Side-chain swaps in a nanobody against a molecular chaperone

The target was a molecular chaperone, possibly just one domain of it.

Target sequence: MTRKTIVSTVEVLGQSDTYTLRELCERGGVNAEFIIELVSYGVIAPVEERPAHQWQFDTLALARLSRAMRLQRDLQLNLPGLAMSLDLLDEVNELRREVARLNQQLSRLIAD

Starting nanobody, numbered sequentially like the target: EVQLVESGGGLVQAGGSLRLSCVASGIDVGLDILAWYRQPPGNERDWVATILLGFTSYADSVKGRFTVSRDNAKNTLYLQMNSLEPEDTATYYCWDDYAEIWGQGTLVTVSS

Here is the predicted structure of the unmutated complex.
């Protein structure tokens, strides 16, 4: 399908913004036990290792939470499957960016 | 199946207001990262606003004038546009990160 140039997830929210477990539960509609499980399986990660009541999550974690909840519902993946799938999708996106960068470099070299 | 349909565009005088709707199917307005973009005549699509789990973000050019909201029961995303200016003239699109799809767009024309 068509590769698209699209707003990066980092433009969604401020780069320095973090959100507590309470804020995620209140706005995301997700219970705290579920978020704790997601952290324990590496599906999402707080900015620093701390007790759960002190967790802070950045916008990247929120984006992973959003996708994880859809994948779990749509594909009925267990938590290890969610973690692996999200890591693989991150790797695909990294590779796509690298391919785009290399193609741009090649175009400049050929133009000479 | 998987679809986004924008509506609510039209002709409005400068200083006026419009509310755009984006009705979603196969997409979860409550969980997905959703965004509004606009494409002025003869130009590229520009990012306008994003919503992720109830957290919103706006382009500088629309802050204070535009508001994104959603109705999970109707699976609909909204863009409230106030204090419209002629430079807001564009086709407005909604976009879903999870499904990586665009709607068809709705035209907004702001006359001086």
């Amino acid at each position: 399908m068509t590769r698209k140039t699209i707003v990066s997830t980092v433009e969604v929210l401020g780069q320095s913004d973090t959100y507590t477990l309470r804020e995620l539960c209140e706005r995301g509609g997700v219970n705290a036990e579920f978020i704790i499980e997601l952290v324990s399986y590496g599906v999402i990660a707080p900015v620093e290792e701390r007790p759960a009541h002190q967790w802070q999550f950045d916008t990247l974690a929120l984006a992973r939470l959003s996708r994880a909840m859809r994948l779990q519902r749509d594909l009925q993946l267990n938590l290890p499957g969610l973690a692996m799938s999200l890591d693989l999708l991150d790797e695909v996106n990294e590779l796509r960016r690298e391919v785009a960068r290399l193609n741009q470099q090649l175009s400049r070299l050929i133009a000479d | 199946e998987v679809q986004l349909v924008e509506s609510g565009g039209g002709l409005v005088q400068a200083g006026g207001s419009l509310r755009l709707s984006c009705v979603a199917s196969g997409i979860d307005v409550g969980l997905d990262i959703l965004a509004w973009y606009r494409q002025p005549p003869g130009n590229e699509r520009d990012w306008v606003a994003t919503i992720l789990l109830g957290f919103t973000s706006y382009a500088d050019s629309v802050k204070g004038r535009f508001t994104v909201s959603r109705d999970n029961a109707k699976n609909t995303l909204y863009l409230q546009m106030n204090s419209l200016e002629p430079e807001d003239t564009a086709t407005y699109y909604c976009w879903d990160d999870y499904a990586e799809i665009w709607g068809q767009g709705t035209l907004v024309t702001v006359s001086s």

All structures and binding outcomes here were computed predictions, not assay measurements.

The first candidate put alanine in place of the binder's Asp28 and aspartate in place of its Tyr98. Asp28 had salt-bridged target Arg73, and Tyr98 had rested against target Arg67, Arg70 and Leu71. Honestly, this mutant looked like a big step backward in predicted binding. No reliable pose emerged to explain why, and the starting design remained the template, meaning the best design so far.

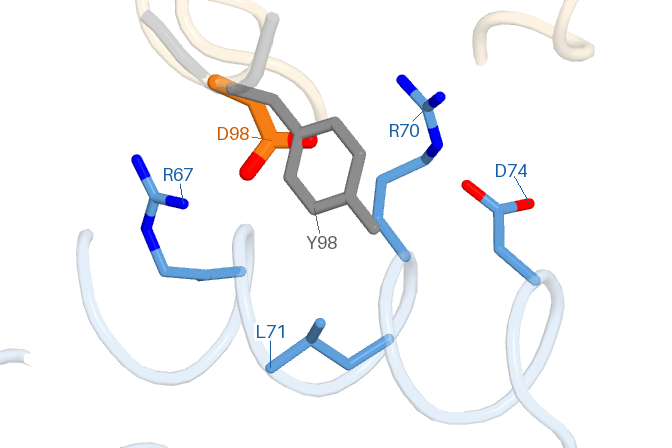
Aspartate in place of Tyr98, overlaid on the earlier pose near target Arg67, Arg70 and Leu71, with the old side chain gray, the new orange and the target blue. Each close-up shows one of several predicted models, with close polar atoms joined by dashes; the text follows the consensus of the predictions, so the two can differ.

Next came tyrosine in place of Leu31 in CDR1 and glycine in place of Ser57 in CDR2. Leu31 had touched target Ser66, Met69 and Arg70, while Ser57 grazed target Val12 and Leu13. As a result of these swaps, predicted affinity was neither clearly gained nor lost. The nanobody docked differently, with Tyr31 against target Val92, and the template was kept.

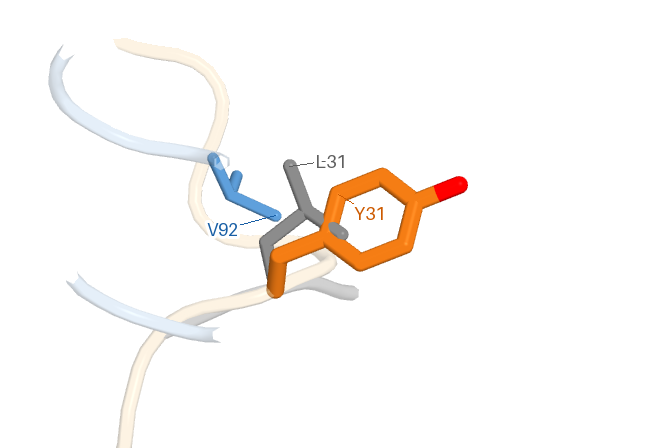
Tyrosine in place of Leu31 near target Val92, with the old binder overlaid on the new pose.

The third candidate had arginine in place of Glu100 and serine in place of Ile101, both in CDR3. Glu100 had brushed target Lys4, and Ile101 had no steady partner. For this variant, predicted affinity improved, making it the template. Arg100 hydrogen-bonded to the backbone of target Val7, which framework Trp102 now also touched. Those contacts may have helped, though an indirect effect of Ser101 remained possible.

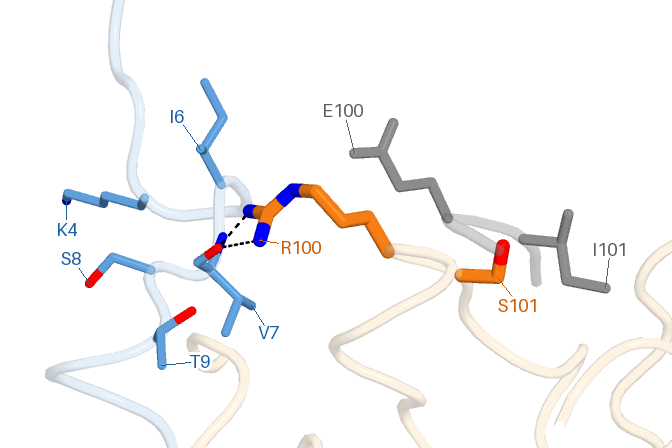
Arginine in place of Glu100 and serine in place of Ile101, near target Lys4 and Val7.

Aspartate then went in place of Gly54, which had skimmed target Arg27, and histidine in place of the backbone-bonding Arg100. Note on this pair: it weakened modelled affinity. Asp54 leaned on target Arg27 and His100 bonded to target Arg96, perhaps poor compensation for losing the Val7 bond and binder Leu53's contact with target Leu65.

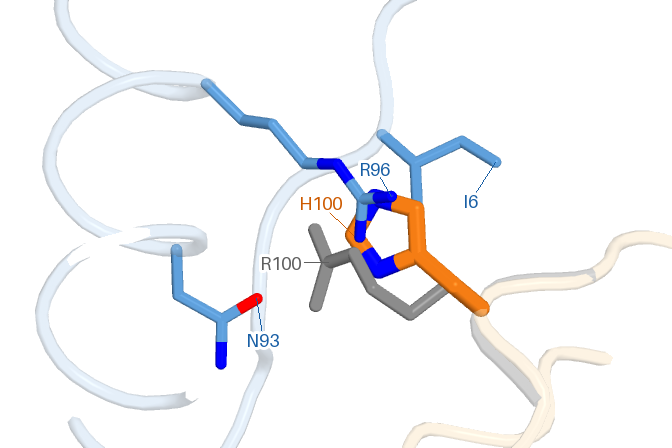
Histidine in place of Arg100 near target Ile6 and Arg96, with the old binder overlaid on the new pose.

The fifth candidate carried valine in place of Leu31 and asparagine in place of Asp32. Both old residues had touched target Arg70, Asp32 through a salt bridge. Applied to the template, the swaps disfavored predicted binding. Val31 kept leucine's contacts, but neutral Asn32 lost the bridge, making the missing charge the likelier cause.

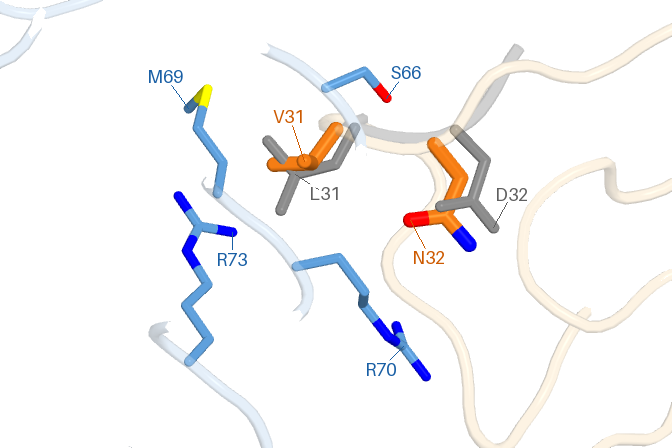
Valine in place of Leu31 and asparagine in place of Asp32, near target Ser66 and Arg70.

Then came histidine in place of Asp28 and isoleucine in place of both Leu31 and Leu53, whose target partners had included Arg73, Met69 and Leu65, respectively. Frankly, the mutant looked like a major setback in the predictions. Both isoleucines kept those partners, but His28 made no salt bridge and binder Trp102 left target Val7. Either loss could have contributed.

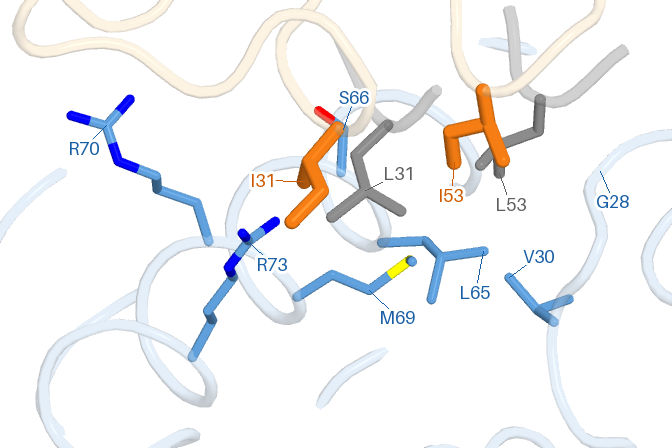
Isoleucine in place of Leu31 and Leu53, near target Leu65, Ser66 and Met69.

In CDR2, alanine went in place of Leu52 and tyrosine in place of Leu53. Between them, the leucines had covered target Leu62, Ala63 and Leu65. As a result of the swaps, much predicted affinity was lost. Tyr53 added hydrogen bonds to the target backbone, but Ala52 and binder Phe55 both lost target Leu62, suggesting that this hydrophobic contact mattered more.

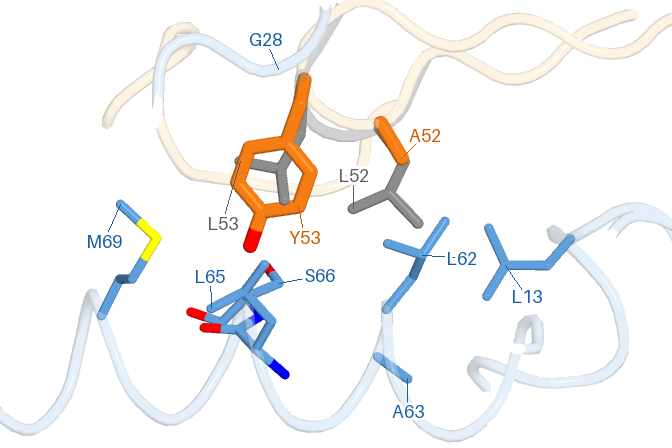
Alanine in place of Leu52 and tyrosine in place of Leu53, near target Leu62 and Leu65.

The eighth candidate combined phenylalanine in place of Leu31, glycine in place of Ile33 and threonine in place of Tyr98. Ile33 had touched target Leu13 and Ala63, and the other two target Arg70. For this variant, computed affinity declined. The pose shifted, and binder Asp28 and Asp32 no longer lay against Arg70. Having no side chain, Gly33 may have left the loop unsupported.

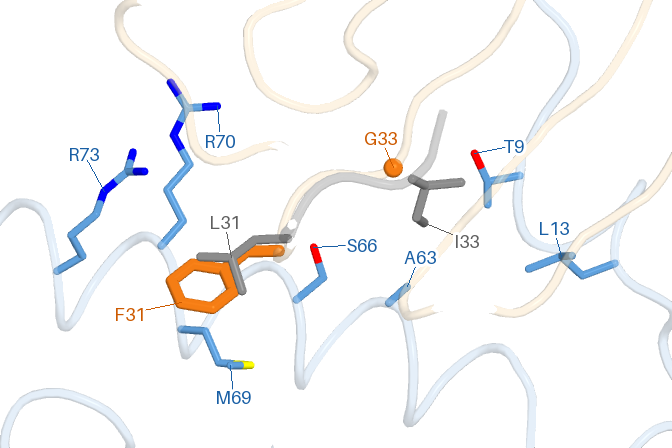
Phenylalanine in place of Leu31 and glycine in place of Ile33, near target Leu13, Ala63 and Met69.

Phenylalanine in place of Leu31, a neighbor of target Met69 and Arg70, was next paired with isoleucine in place of Arg100, the partner of target Val7. Note on this combination: it sharply weakened predicted affinity. Phe31 met target Met69 and Arg73, while Ile100 made no lasting contact. Isoleucine's side chain cannot hydrogen-bond, which plausibly explained some of the drop.

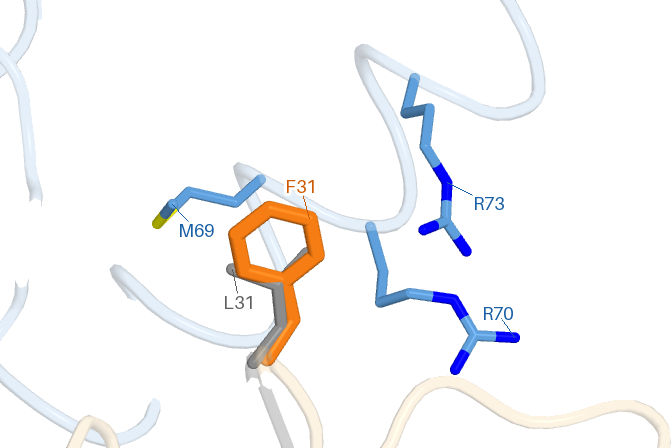
Phenylalanine in place of Leu31, near target Met69, Arg70 and Arg73.

The tenth candidate had lysine in place of that same Leu31 and phenylalanine in place of Trp95, which had sat against target Val7. Applied to the template, these disfavored modelled binding. Phe95 kept Val7 and added target Thr9, but Lys31 and binder Asp28 both came away from target Arg70. A positive charge may have been unwelcome beside that arginine.

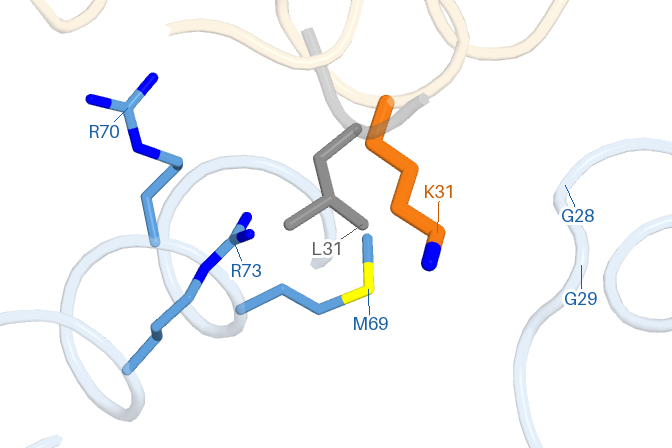
Lysine in place of Leu31, near target Met69, Arg70 and Arg73.

Next were proline in place of Gly54, beside target Arg27, and tyrosine in place of Phe55, which had nestled among target Tyr19, Glu23, Leu24, Arg27 and Leu62. Honestly, this looked like a long step backward for predicted binding. No dependable pose resulted, so a loop strained by proline or a badly placed hydroxyl were only guesses.

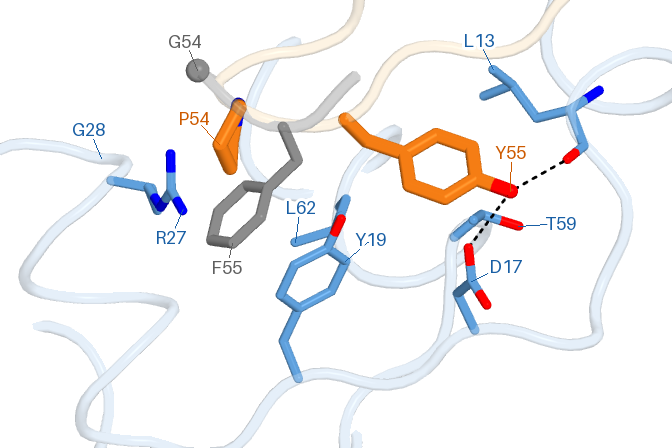
Proline in place of Gly54 and tyrosine in place of Phe55, near target Tyr19, Arg27 and Leu62.

The twelfth candidate put arginine in place of Ile27, threonine in place of Gly54 and phenylalanine in place of Tyr98. Ile27 had grazed target Arg70, Tyr98 had pressed against it, and Gly54 had skimmed target Arg27. As a result of the three swaps, expected affinity fell steeply. The pose was too uncertain to reveal a cause.

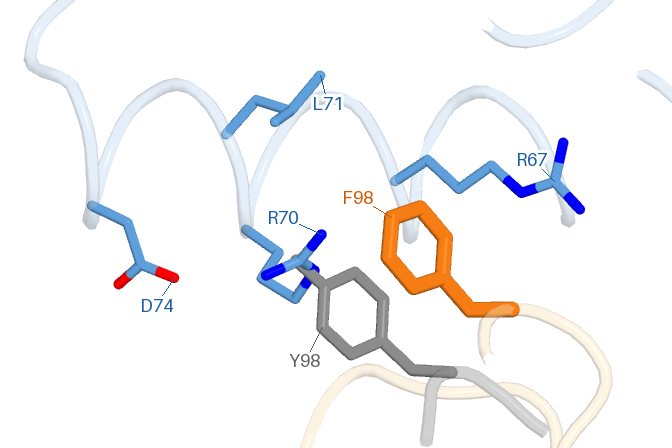
Phenylalanine in place of Tyr98, near target Arg67, Arg70 and Leu71.

Then came glutamine in place of Gly30, methionine in place of Ile33 and phenylalanine in place of Ser57. Gly30 had lacked a steady partner, Ile33 had touched target Leu13 and Ala63, and Ser57 had scarcely reached Leu13. For this variant, predicted affinity improved, and it became the template. Met33 met target Thr9, Val10 and Ala63, Phe57 met target Leu13, Tyr19 and Thr59, and Gln30 stayed free. Binder Trp47 and Thr50 also closed on Leu13, so fuller burial of that hydrophobic patch was a likely reason.

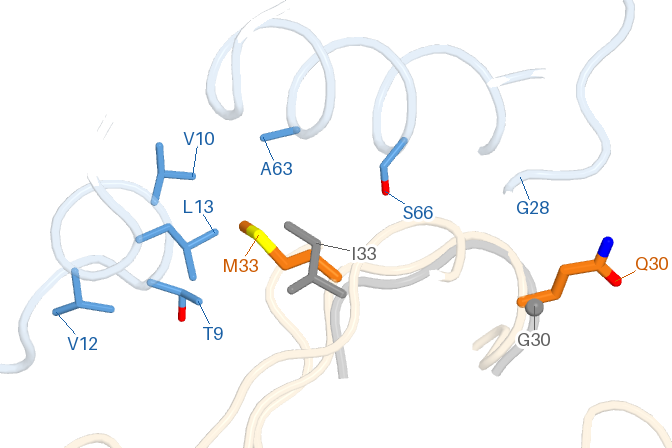
Methionine in place of Ile33 and glutamine in place of Gly30, with target Thr9, Val10 and Ala63.

The following candidate had arginine in place of Met33, lysine in place of Phe55 and glutamate in place of Arg100. Their target partners had included Val10, Leu62 and Arg96, respectively. Note on this trio: it greatly weakened computed affinity. There was no trustworthy pose, though putting charges into two largely nonpolar contacts was probably costly.

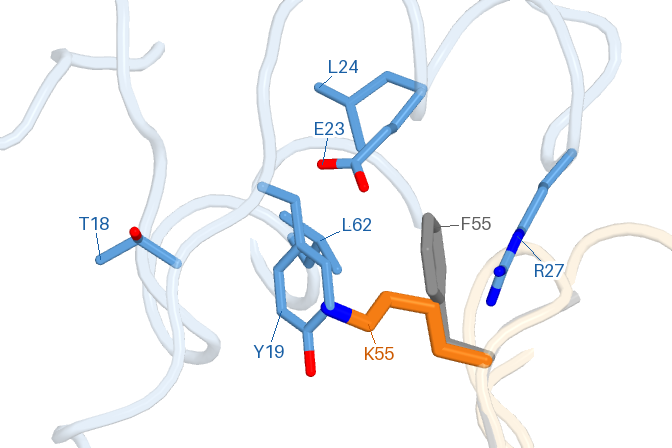
Lysine in place of Phe55, overlaid on the earlier pose near target Tyr19, Arg27 and Leu62.

Asparagine then went in place of Leu31, which had lain against target Met69, Arg70 and Arg73, and phenylalanine in place of Leu52, which had covered target Leu62 and Ala63. Applied to the template, the pair strongly disfavored predicted binding. Asn31 made only glancing contacts. Phe52 reached target Leu65 and Ser66 while binder Leu53 lost both, hinting at crowding.

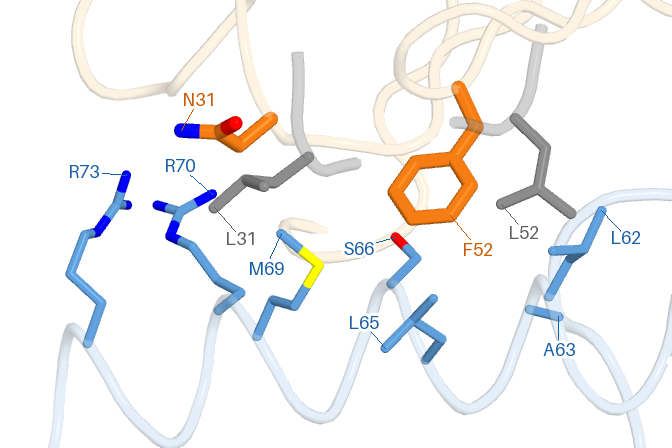
Asparagine in place of Leu31 and phenylalanine in place of Leu52, near target Leu62, Ser66 and Met69.

The sixteenth candidate joined phenylalanine in place of that same Leu31 with leucine in place of Tyr98, which had touched target Arg67, Arg70 and Leu71. Honestly, this mutant looked like an improvement in predicted binding, and it became the template. Phe31 held target Met69, Leu98 touched target Arg70 and Leu89, and binder Asp32 took over Asp28's salt bridge to target Arg73. Since Phe31 had also appeared in two losing candidates, the gain probably depended on its companions.

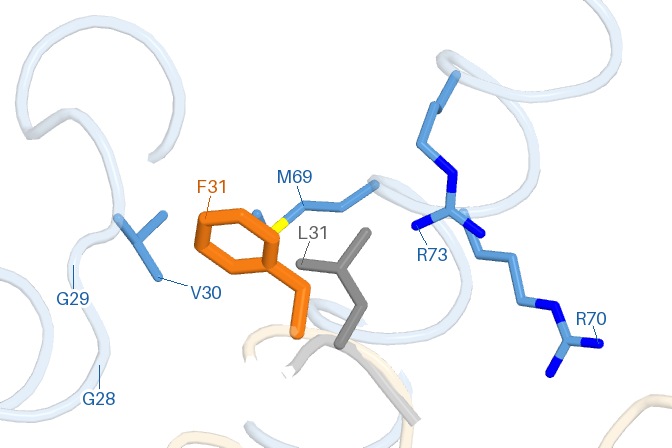
Phenylalanine in place of Leu31, near target Val30, Met69 and Arg73.

Next came serine in place of Gly54, whose backbone now hydrogen-bonded to target Arg27, and valine in place of Leu98, the partner of target Arg70 and Leu89. As a result of these swaps, a great deal of predicted affinity was lost. Ser54 kept the bond, but the shorter Val98 missed Leu89 and the Arg73 bridge reverted to binder Asp28. Lost reach may have mattered, although serine could not be cleared.

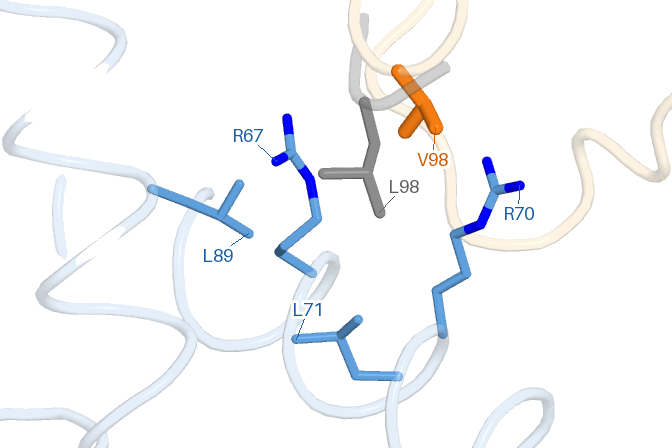
Valine in place of Leu98, near target Arg67, Arg70 and Leu89.

The best design overall was the sixteenth candidate, predicted to bind far better than the start, with a confidently modelled interface. It carried forward Gln30, Phe31, Met33, Phe57, Leu98, Arg100 and Ser101.

Final sequence: EVQLVESGGGLVQAGGSLRLSCVASGIDVQFDMLAWYRQPPGNERDWVATILLGFTFYADSVKGRFTVSRDNAKNTLYLQMNSLEPEDTATYYCWDDLARSWGQGTLVTVSS

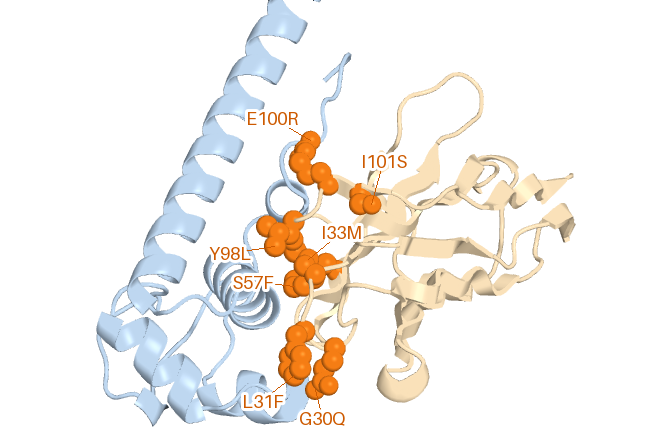
The final complex, with the target pale blue, the binder pale orange and the changed side chains as orange spheres.

The predictions favored a binder that combined acidic and hydrophobic contacts. Binder Asp32, Asp96 and Asp97 paired with the target's cluster of Arg67, Arg70 and Arg73. In CDR2, Leu52, Leu53, Phe55 and Phe57 covered target Leu13, Tyr19, Leu62 and Leu65. The favored design also had a large nonpolar residue at 31 against target Met69, methionine at 33 against target Val10, leucine at 98 reaching target Leu89, and arginine at 100 bonding to the target backbone at Ile6 and Val7.

The predictions argued against neutralizing binder Asp32, putting polar or charged residues at 31, 33 or 55, resizing Leu52, or replacing Gly54 or Arg100. Every candidate changed several residues at once, so each of these preferences remained an inference.